The target is the antibiotic biosynthesis monooxygenase from Variovorax, which may be one domain of a longer protein: MIIVTGHAIAREGADEAMQKLAVEHVLRSRAEPGCVSHEVCRDVQQPQRFVFVERWRDMAALQAHFQVEASRQFAKSMAQLSDGRPEMAIYQAEAVKLA

The starting binder is a nanobody, numbered here straight along the chain rather than by an antibody scheme: QVQLVESGGGLVQAGGSLRLSCAASGRTSSIDVIGWFRQAPGKEREIVGAIMVKIGLLYYADSVRGRVTISRDYAQNTVYLQMNSLKPEDTAVYYCAALGGSAFSWFYDEDFYDYWGQGTQVTVSS

Here is the predicted structure of the unmutated complex.
């Protein structure tokens, strides 16, 4: 399983636009083959900070996601709305079974 | 600090092939993405493709998809751009660039790349 985490900070006045863009991207991404989950949240202690958490079945699914034109446009639009450099991390992970 | 050196450029007939190399040195463990960019005369620099070097995740721009392949040699700290079925519109200076930190989702945007090579000329004659 591939886990993607990321965050972006909306520049002043851009949080409503970023929220709309982020929700659209999440809903579209959830329909892609191999998307296990895709979520965006606002940090309750830093409301301009948007946090993404994604789970992809495998590398091929994440690679296909990056090839989607709408995902490329999302990344460009997010960079324009962001204060500072948006961040992302990719992990290869396996769930730990308790019990 | 990271240093990048491109090689493998040259003159080729339309329909031909070239392999470009991007050799990385210095603090290469800090590199998350190697991107390939090109700039044709009178045009803006554009992404050709990218590789997340630690996990092998690949991206190719639509203009070259199906004609290029990006690969890596871990032992040599080298990333390759194999270009096939070359067309005159592929004529450009080709650059490799390195992006560090956790900014992979912005690998499409040249402004986020921290280190750049000097470029290698590719010329495709008709």
């Amino acid at each position: 399983m591939i886990i993607v985490t990321g965050h972006a900070i909306a520049r002043e006045g851009a949080d409503e636009a970023m929220q709309k863009l982020a929700v659209e991207h999440v809903l579209r991404s959830r329909a892609e083959p191999g998307c296990v989950s895709h979520e965006v949240c606002r940090d309750v202690q830093q409301p301009q900070r948007f946090v993404f958490v994604e789970r992809w079945r495998d590398m091929a699914a994440l690679q296909a996601h990056f090839q989607v034109e709408a995902s490329r446009q999302f990344a460009k639009s997010m960079a324009q709305l962001s204060d500072g450099r948006p961040e992302m991390a990719i992990y290869q992970a396996e769930a730990v079974k308790l019990a | 600090q990271v240093q990048l050196v491109e090689s493998g450029g040259g003159l080729v007939q339309a329909g031909g092939s070239l392999r470009l190399s991007c050799a990385a040195s210095g603090r290469t463990s800090s590199i998350d993405v190697i991107g390939w960019f090109r700039q044709a005369p009178g045009k803006e620099r554009e992404i050709v493709g990218a590789i997340m070097v630690k996990i092998g995740l690949l991206y190719y721009a639509d203009s070259v998809r199906g004609r290029v392949t990006i690969s890596r040699d871990y032992a040599q700290n080298t990333v390759y751009l194999q270009m096939n079925s070359l067309k005159p519109e592929d004529t450009a200076v080709y650059y490799c660039a390195a992006l560090g930190g956790s900014a992979f989702s912005w690998f499409y945007d040249e402004d986020f790349y921290d280190y750049w090579g000097q470029g290698t000329q590719v010329t495709v004659s008709s």

The structures and the outcomes are all computed, not measured: each effect on binding is a call based on how a structure prediction model scored the interface.

Trial 1 paired two aromatic positions, Y59->M + F104->Y, and the double mutant ranked far lower than the starting design, which stayed as the baseline. In the baseline, the binder's Y59, in CDR2, lay against the target's Q67 and hydrogen-bonded to its R72, while F104, in CDR3, packed on the target's M88 and I90. The model could not place the variant dependably, so its new contacts are unknown. A plausible reason is polarity: methionine cannot replace tyrosine's hydroxyl near R72, and Y104 brings a hydroxyl to a greasy patch.

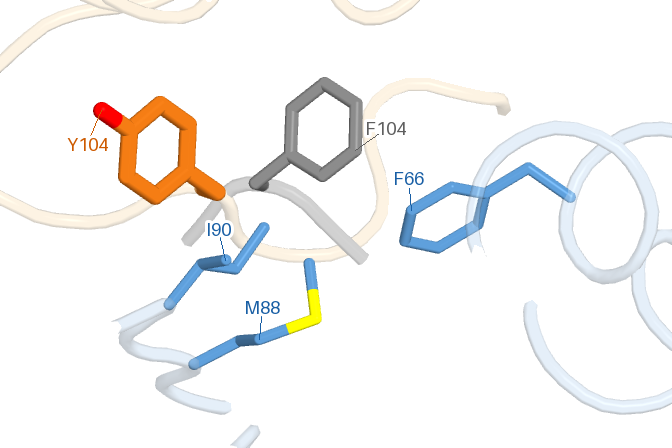
Binder mutation F104->Y beside target residues F66, M88 and I90, with the old side chain in gray, the new one in orange and the target's residues in blue. Dashes in these pictures mark polar contacts in a single prediction; only those that persist from model to model count as bonds in the text.

Trial 2 brought S102->F + Y108->S, both in CDR3. This pair was predicted to bind much more weakly, and the baseline did not change. S102 had shared a backbone-to-backbone hydrogen bond with the target strand at M88. Y108 had used its side chain to hydrogen-bond to the backbone of F66 while covering R72 and A75 on the target's helices. No reliable pose came back for the variant. The small S108 probably could not cover the surface that the tyrosine ring had, though the part played by F102 cannot be separated.

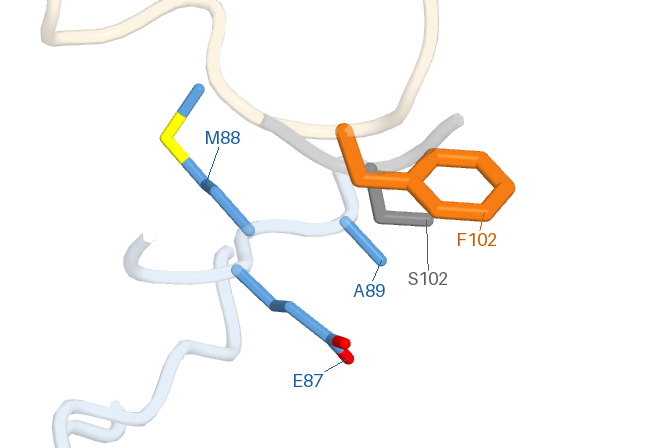
Binder mutation S102->F beside target residues E87, M88 and A89.

Trial 3 tested L57->I + Y108->W, and the pair was expected to hurt binding, so the baseline was kept. I57, in CDR2, touched the same four target residues as the leucine before it: M59, L62, Q63 and F66. W108 still packed on R72 and A75, and now on F66 as well, but the side-chain hydrogen bond to the backbone of F66 was gone. That lost polar contact is the clearest difference between the two interfaces and may explain the drop.

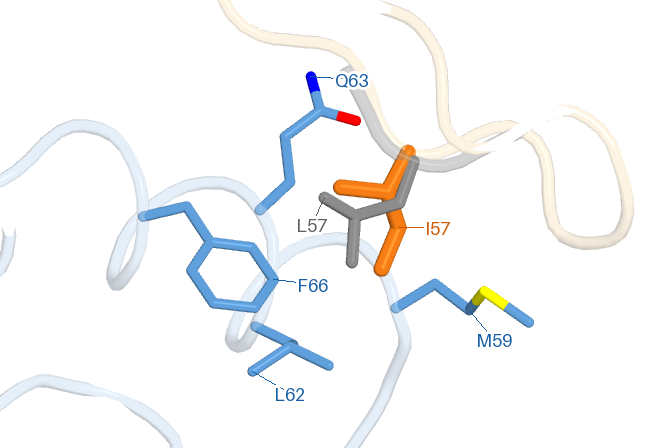
Binder mutation L57->I beside target residues M59, L62, Q63 and F66.

In trial 4 the mutations were S102->Q + Y108->F, predicted to be severely damaging; the baseline stood. Position 102 sat by the target's M88, and Y108 bridged F66, R72 and A75. The variant's pose was too uncertain to read contacts from. Phenylalanine keeps the ring of tyrosine but has no hydroxyl, so the hydrogen bond to F66's backbone could not form. That probably contributed, although Q102 may have done harm too.

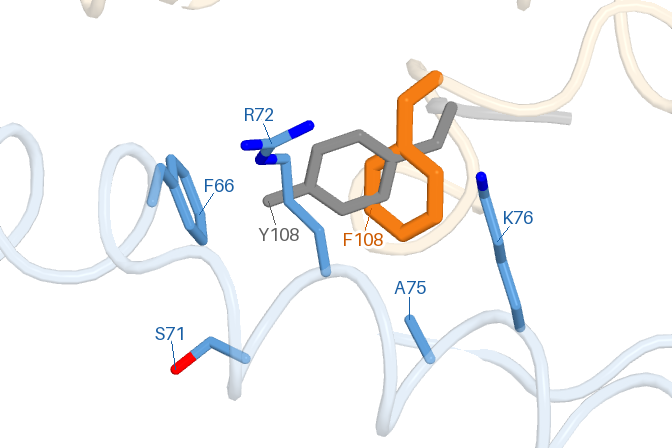
Binder mutation Y108->F beside target residues F66, S71, R72, A75 and K76.

Trial 5 moved to CDR2 with M52->I + Y59->F. The result ranked lower, and neither mutation was carried forward. M52 had packed on the target's I90; the shorter I52 made only slight contact with I90 and F66. F59 lay against F66, Q67 and R72, a wider set than before, but gave up the tyrosine's hydrogen bond to R72. Weaker packing at 52 and the missing polar contact at 59 are both reasonable suspects, and the trial does not separate them.

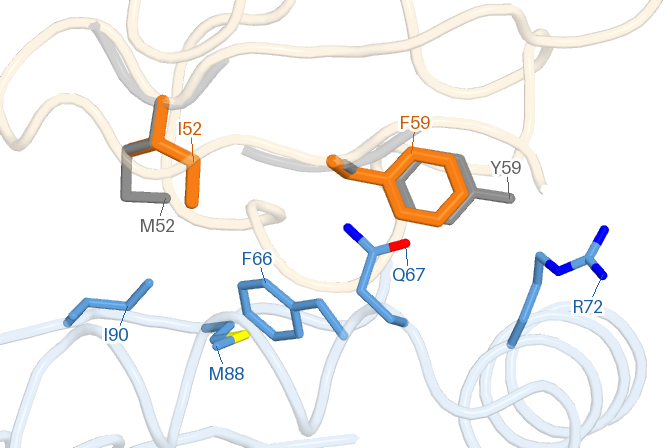
Binder mutations Y59->F and M52->I beside target residues F66, Q67, R72, M88 and I90.

Trial 6 joined S105->D + Y108->F in CDR3 and was predicted to bind far more weakly than the baseline, which remained in place. S105 had rested on the target's M88, and Y108 had made its hydrogen bond to the backbone of F66. Again the model gave no trustworthy placement. An aspartate puts a negative charge next to a nonpolar methionine, which is likely unfavorable, and F108 again lacked the hydroxyl.

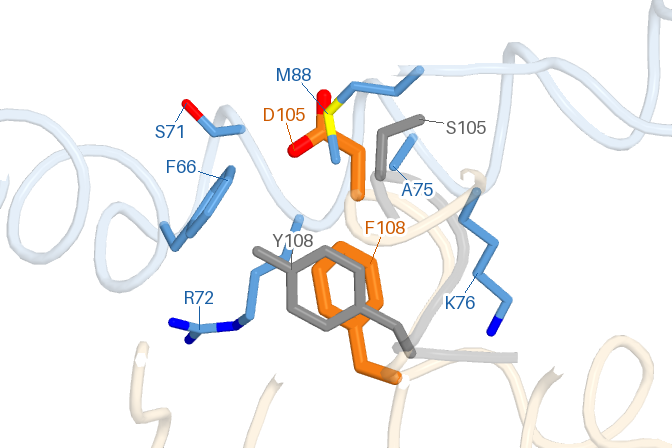
Binder mutations Y108->F and S105->D beside target residues F66, S71, R72, A75, K76 and M88.

Trial 7 combined L57->I + F104->L. It ranked higher, and both mutations entered the baseline. I57 kept the leucine's contacts with the target's M59, L62, Q63 and F66. L104 touched M88 and I90 only lightly where the phenylalanine had packed on them. The contacts therefore do not explain the gain; they show only that a smaller nonpolar side chain at 104 was compatible with it.

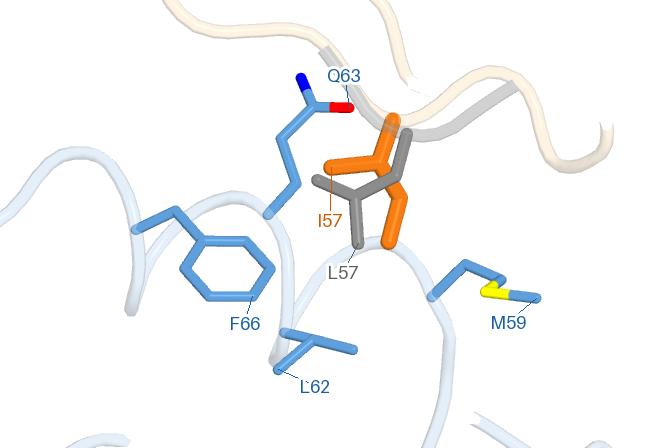
Binder mutation L57->I beside target residues M59, L62, Q63 and F66.

Trial 8 put G100->P + F107->Y into CDR3, and the outcome was far worse than the new baseline, which was retained. G100 had only grazed the target's R85, while F107 packed on F66. The variant had no settled pose. Proline restricts a backbone that glycine leaves flexible, so P100 may have disturbed the loop; the hydroxyl added at 107, facing a nonpolar partner, is another possible cause.

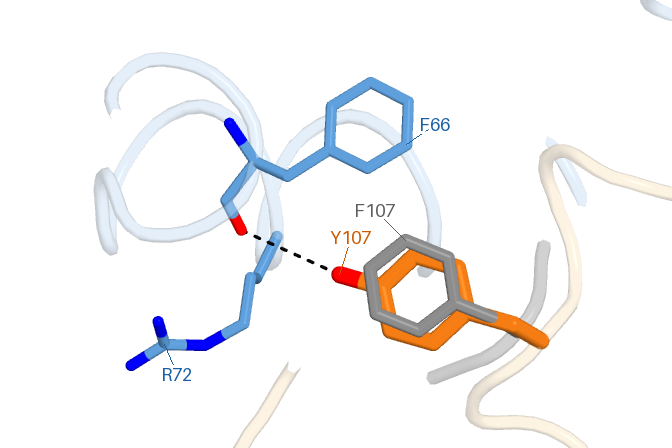
Binder mutation F107->Y beside target residues F66 and R72.

Trial 9 replaced both residues introduced in trial 7, using I57->R + L104->Q. The change was predicted to be strongly damaging, and I57 and L104 stayed. I57 had been packed among the target's M59, L62, Q63 and F66, and L104 had brushed M88 and I90. The variant could not be positioned with any confidence. The likely reason is that a charged arginine and a polar glutamine were each placed against mostly nonpolar surface.

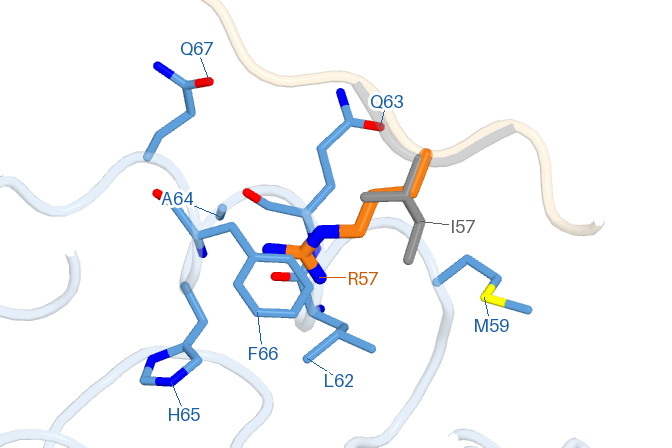
Binder mutation I57->R, laid onto the earlier design's pose, beside target residues M59, L62, Q63, A64, H65, F66 and Q67.

Trial 10 tried Y59->F + F112->L, which ranked far lower and left the baseline as it was. By this stage Y59 packed on the target's Q67 without the earlier hydrogen bond to R72. F112, late in CDR3, packed on A79, R85 and P86, and its backbone hydrogen-bonded to R85. The model offered no dependable pose. Leucine lacks the flat aromatic face of phenylalanine, which may matter beside R85 and P86, but F59 could share the blame.

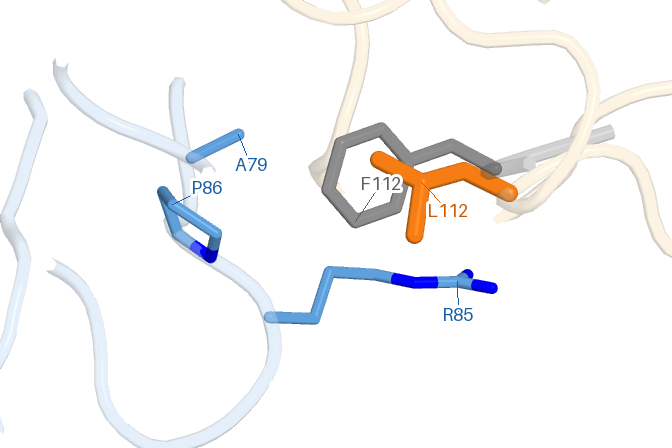
Binder mutation F112->L beside target residues A79, R85 and P86.

Trial 11 made W106->F + D109->F, two changes in CDR3. It was predicted to bind more tightly, and both phenylalanines joined the baseline. F106 packed on the target's A75, A79 and P86, where W106 had touched A75, M78 and P86. The larger shift came at 109: the aspartate had scarcely met A79, but F109 packed on R72, A75 and K76. That added contact along the helix is a likely source of the gain, though the trial did not test it alone.

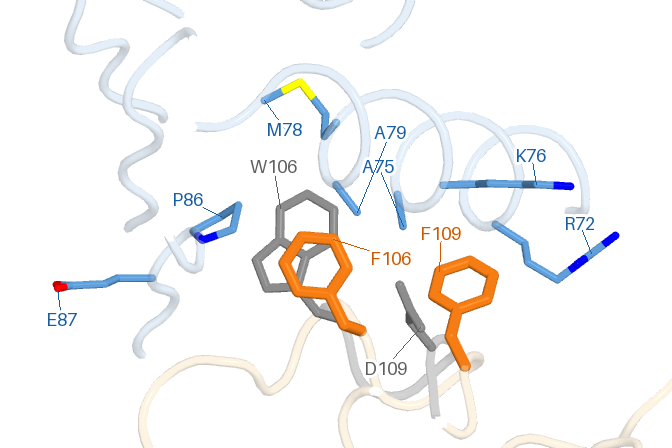
Binder mutations W106->F and D109->F beside target residues R72, A75, K76, M78, A79, P86 and E87.

Trial 12 returned to CDR2 with I57->F + Y59->L, and the prediction was much weaker binding, so the baseline held. F57 met the same M59, L62, Q63 and F66 as isoleucine had, and L59 packed on F66 as well as Q67. Elsewhere, the binder's Y108 lost its side-chain hydrogen bond to the backbone of F66, while R65 exchanged packing on Q67 for a hydrogen bond to it. The bulkier ring at 57 may have shifted the neighboring contacts, since its own were unchanged.

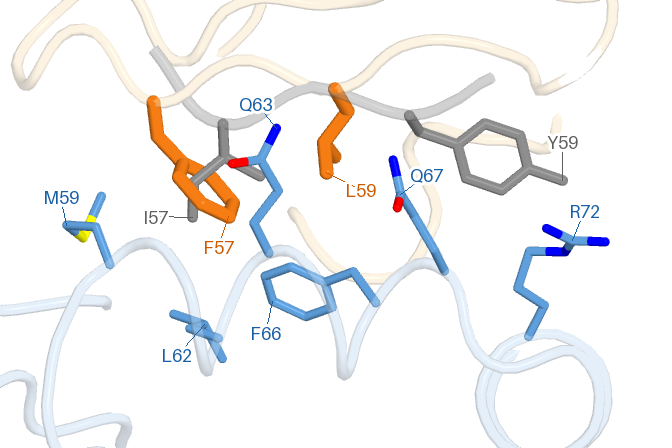
Binder mutations I57->F and Y59->L beside target residues M59, L62, Q63, F66, Q67 and R72.

Trial 13 introduced G100->T + S105->G. The pair was predicted to be advantageous and became part of the baseline. T100 made slight contact with the target's R85, where glycine had none that was steady. G105 gave up the serine's packing on M88 for light touches on M88 and A75, and the binder's F106 now reached M78 too. Removing a small polar side chain may have let the loop settle more closely, but these modest changes do not prove it.

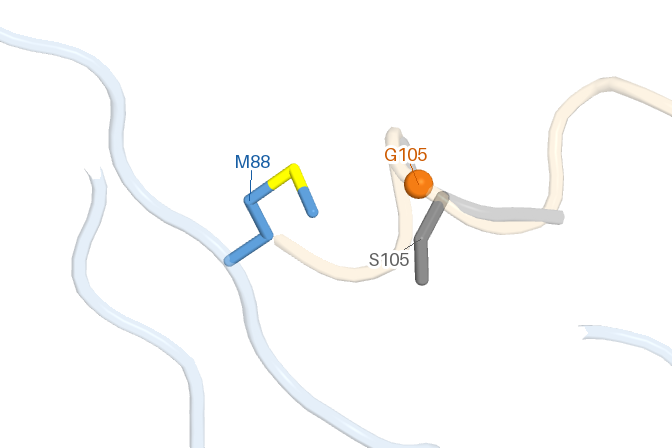
Binder mutation S105->G beside target residue M88.

Trial 14 carried S102->M + F106->I and ranked lower, leaving the baseline untouched. M102 kept the backbone hydrogen bond to the target's M88 and packed on that residue, but lost S102's contact with E87. I106 left A75, M78, A79 and P86 and packed on R85 instead. Either change could have contributed, and the contacts do not show which one mattered.

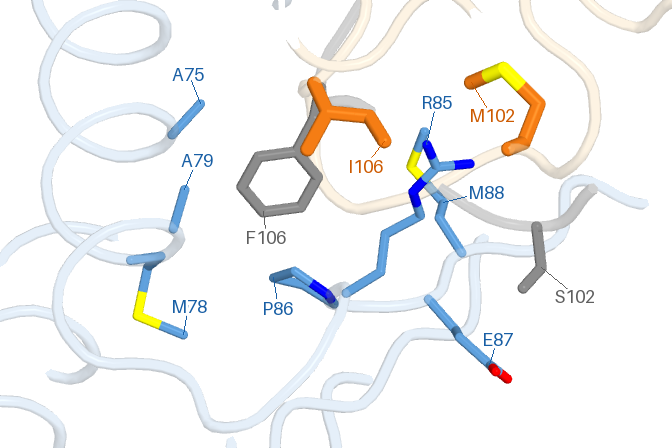
Binder mutations F106->I and S102->M beside target residues A75, M78, A79, R85, P86, E87 and M88.

Trial 15 tested V33->I + M52->F, which was predicted to be tolerated, with binding about the same; the baseline was not updated. V33, in CDR1, had no steady contact with the target, and neither did I33. At 52, phenylalanine packed on F66 and I90 just as methionine had. One large nonpolar side chain standing in for another fits the flat result.

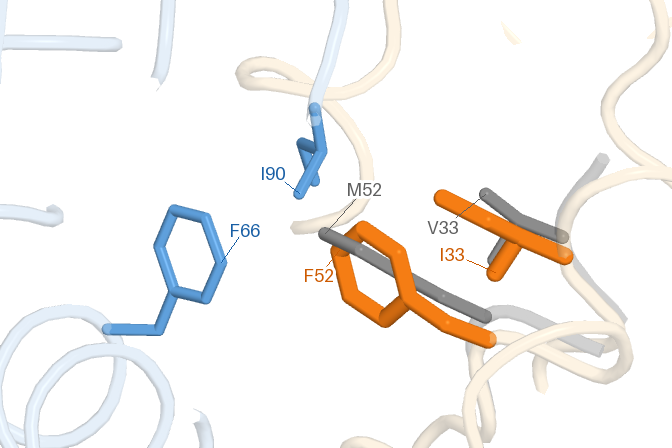
Binder mutations M52->F and V33->I beside target residues F66 and I90.

Trial 16 combined L58->N + F109->Q and was expected to hurt, so neither mutation was kept. N58 preserved the backbone hydrogen bond to the target's Q63. Q109 gained a side-chain hydrogen bond to the backbone of A75 and still packed on K76, but no longer packed on R72 or A75. The new polar contact apparently did not repay the lost aromatic packing.

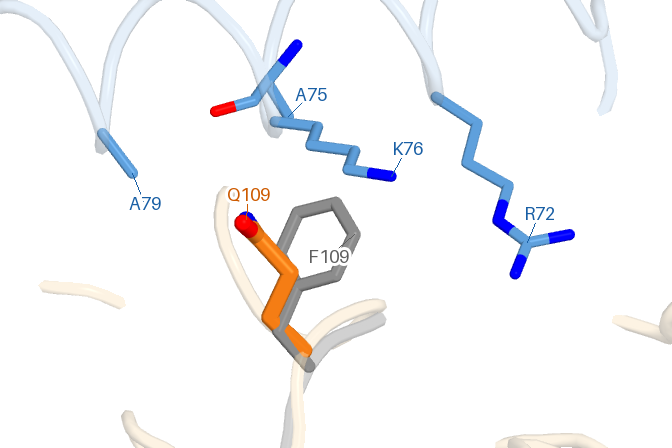
Binder mutation F109->Q beside target residues R72, A75, K76 and A79.

Trial 17 set L58->P + F106->L against the baseline and ranked about the same, so the baseline stayed. P58 lost the backbone hydrogen bond to the target's Q63, as expected of a residue with no backbone N-H, but packed on Q63 instead. L106 moved from A75, M78, A79 and P86 to R85, and the binder's Y59 gained contact with F66. These exchanges may have offset one another.

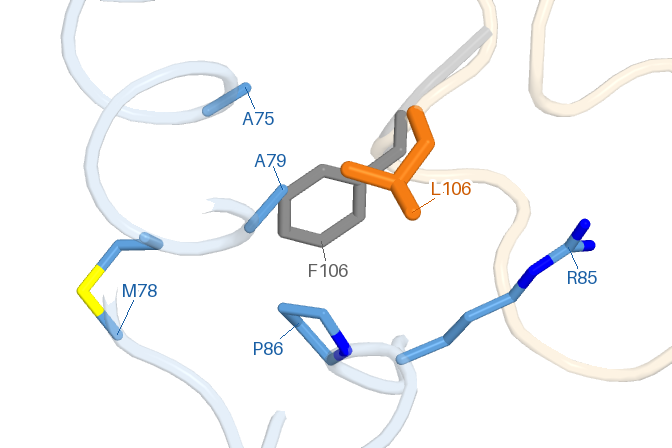
Binder mutation F106->L beside target residues A75, M78, A79, R85 and P86.

The overall best was the design set in trial 13, carrying G100->T, S105->G, L57->I, F104->L, W106->F and D109->F. It ranked far higher than the starting nanobody, with a confidently predicted interface: QVQLVESGGGLVQAGGSLRLSCAASGRTSSIDVIGWFRQAPGKEREIVGAIMVKIGILYYADSVRGRVTISRDYAQNTVYLQMNSLKPEDTAVYYCAALTGSALGFFYFEDFYDYWGQGTQVTVSS

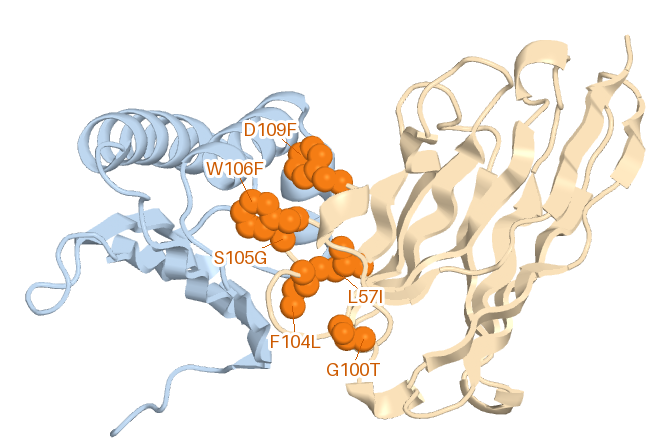
The whole final complex, with the target in pale blue, the binder in pale orange and the side chains that differ from the start as orange spheres.

For this target, the predictions favor a nonpolar binder surface with a few well-placed polar contacts. Position 57 suits isoleucine against M59, L62, Q63 and F66; arginine and phenylalanine appeared there only in pairs that fell far behind. Position 104 suits a modest nonpolar side chain near M88 and I90, and both polar-bearing replacements, tyrosine and glutamine, came in poor pairs. At 52, methionine or phenylalanine served equally well, while isoleucine made weaker contact.

Y108 is best kept: it joins ring packing on R72 and A75 to a side-chain hydrogen bond with F66's backbone, and every pair that replaced it lost ground. Y59 also merits caution, since no pair that changed it did well. Phenylalanine at 109 is favored over aspartate or glutamine for covering R72, A75 and K76. Position 106 is more forgiving: phenylalanine belongs to the best design, and leucine was tolerated alongside P58. F107 and F112 are sensible to retain, though each was tested only once and in company.

Around the tip of CDR3, threonine at 100 and glycine at 105 were favored together, while proline at 100 and aspartate at 105 are better avoided. S102 should stay small until a single change shows otherwise. The salt bridge from the binder's D114 to the target's R85 persisted in the best design, but its value was never tested. Because nearly every lesson comes from paired mutations, each is a prediction to check one residue at a time.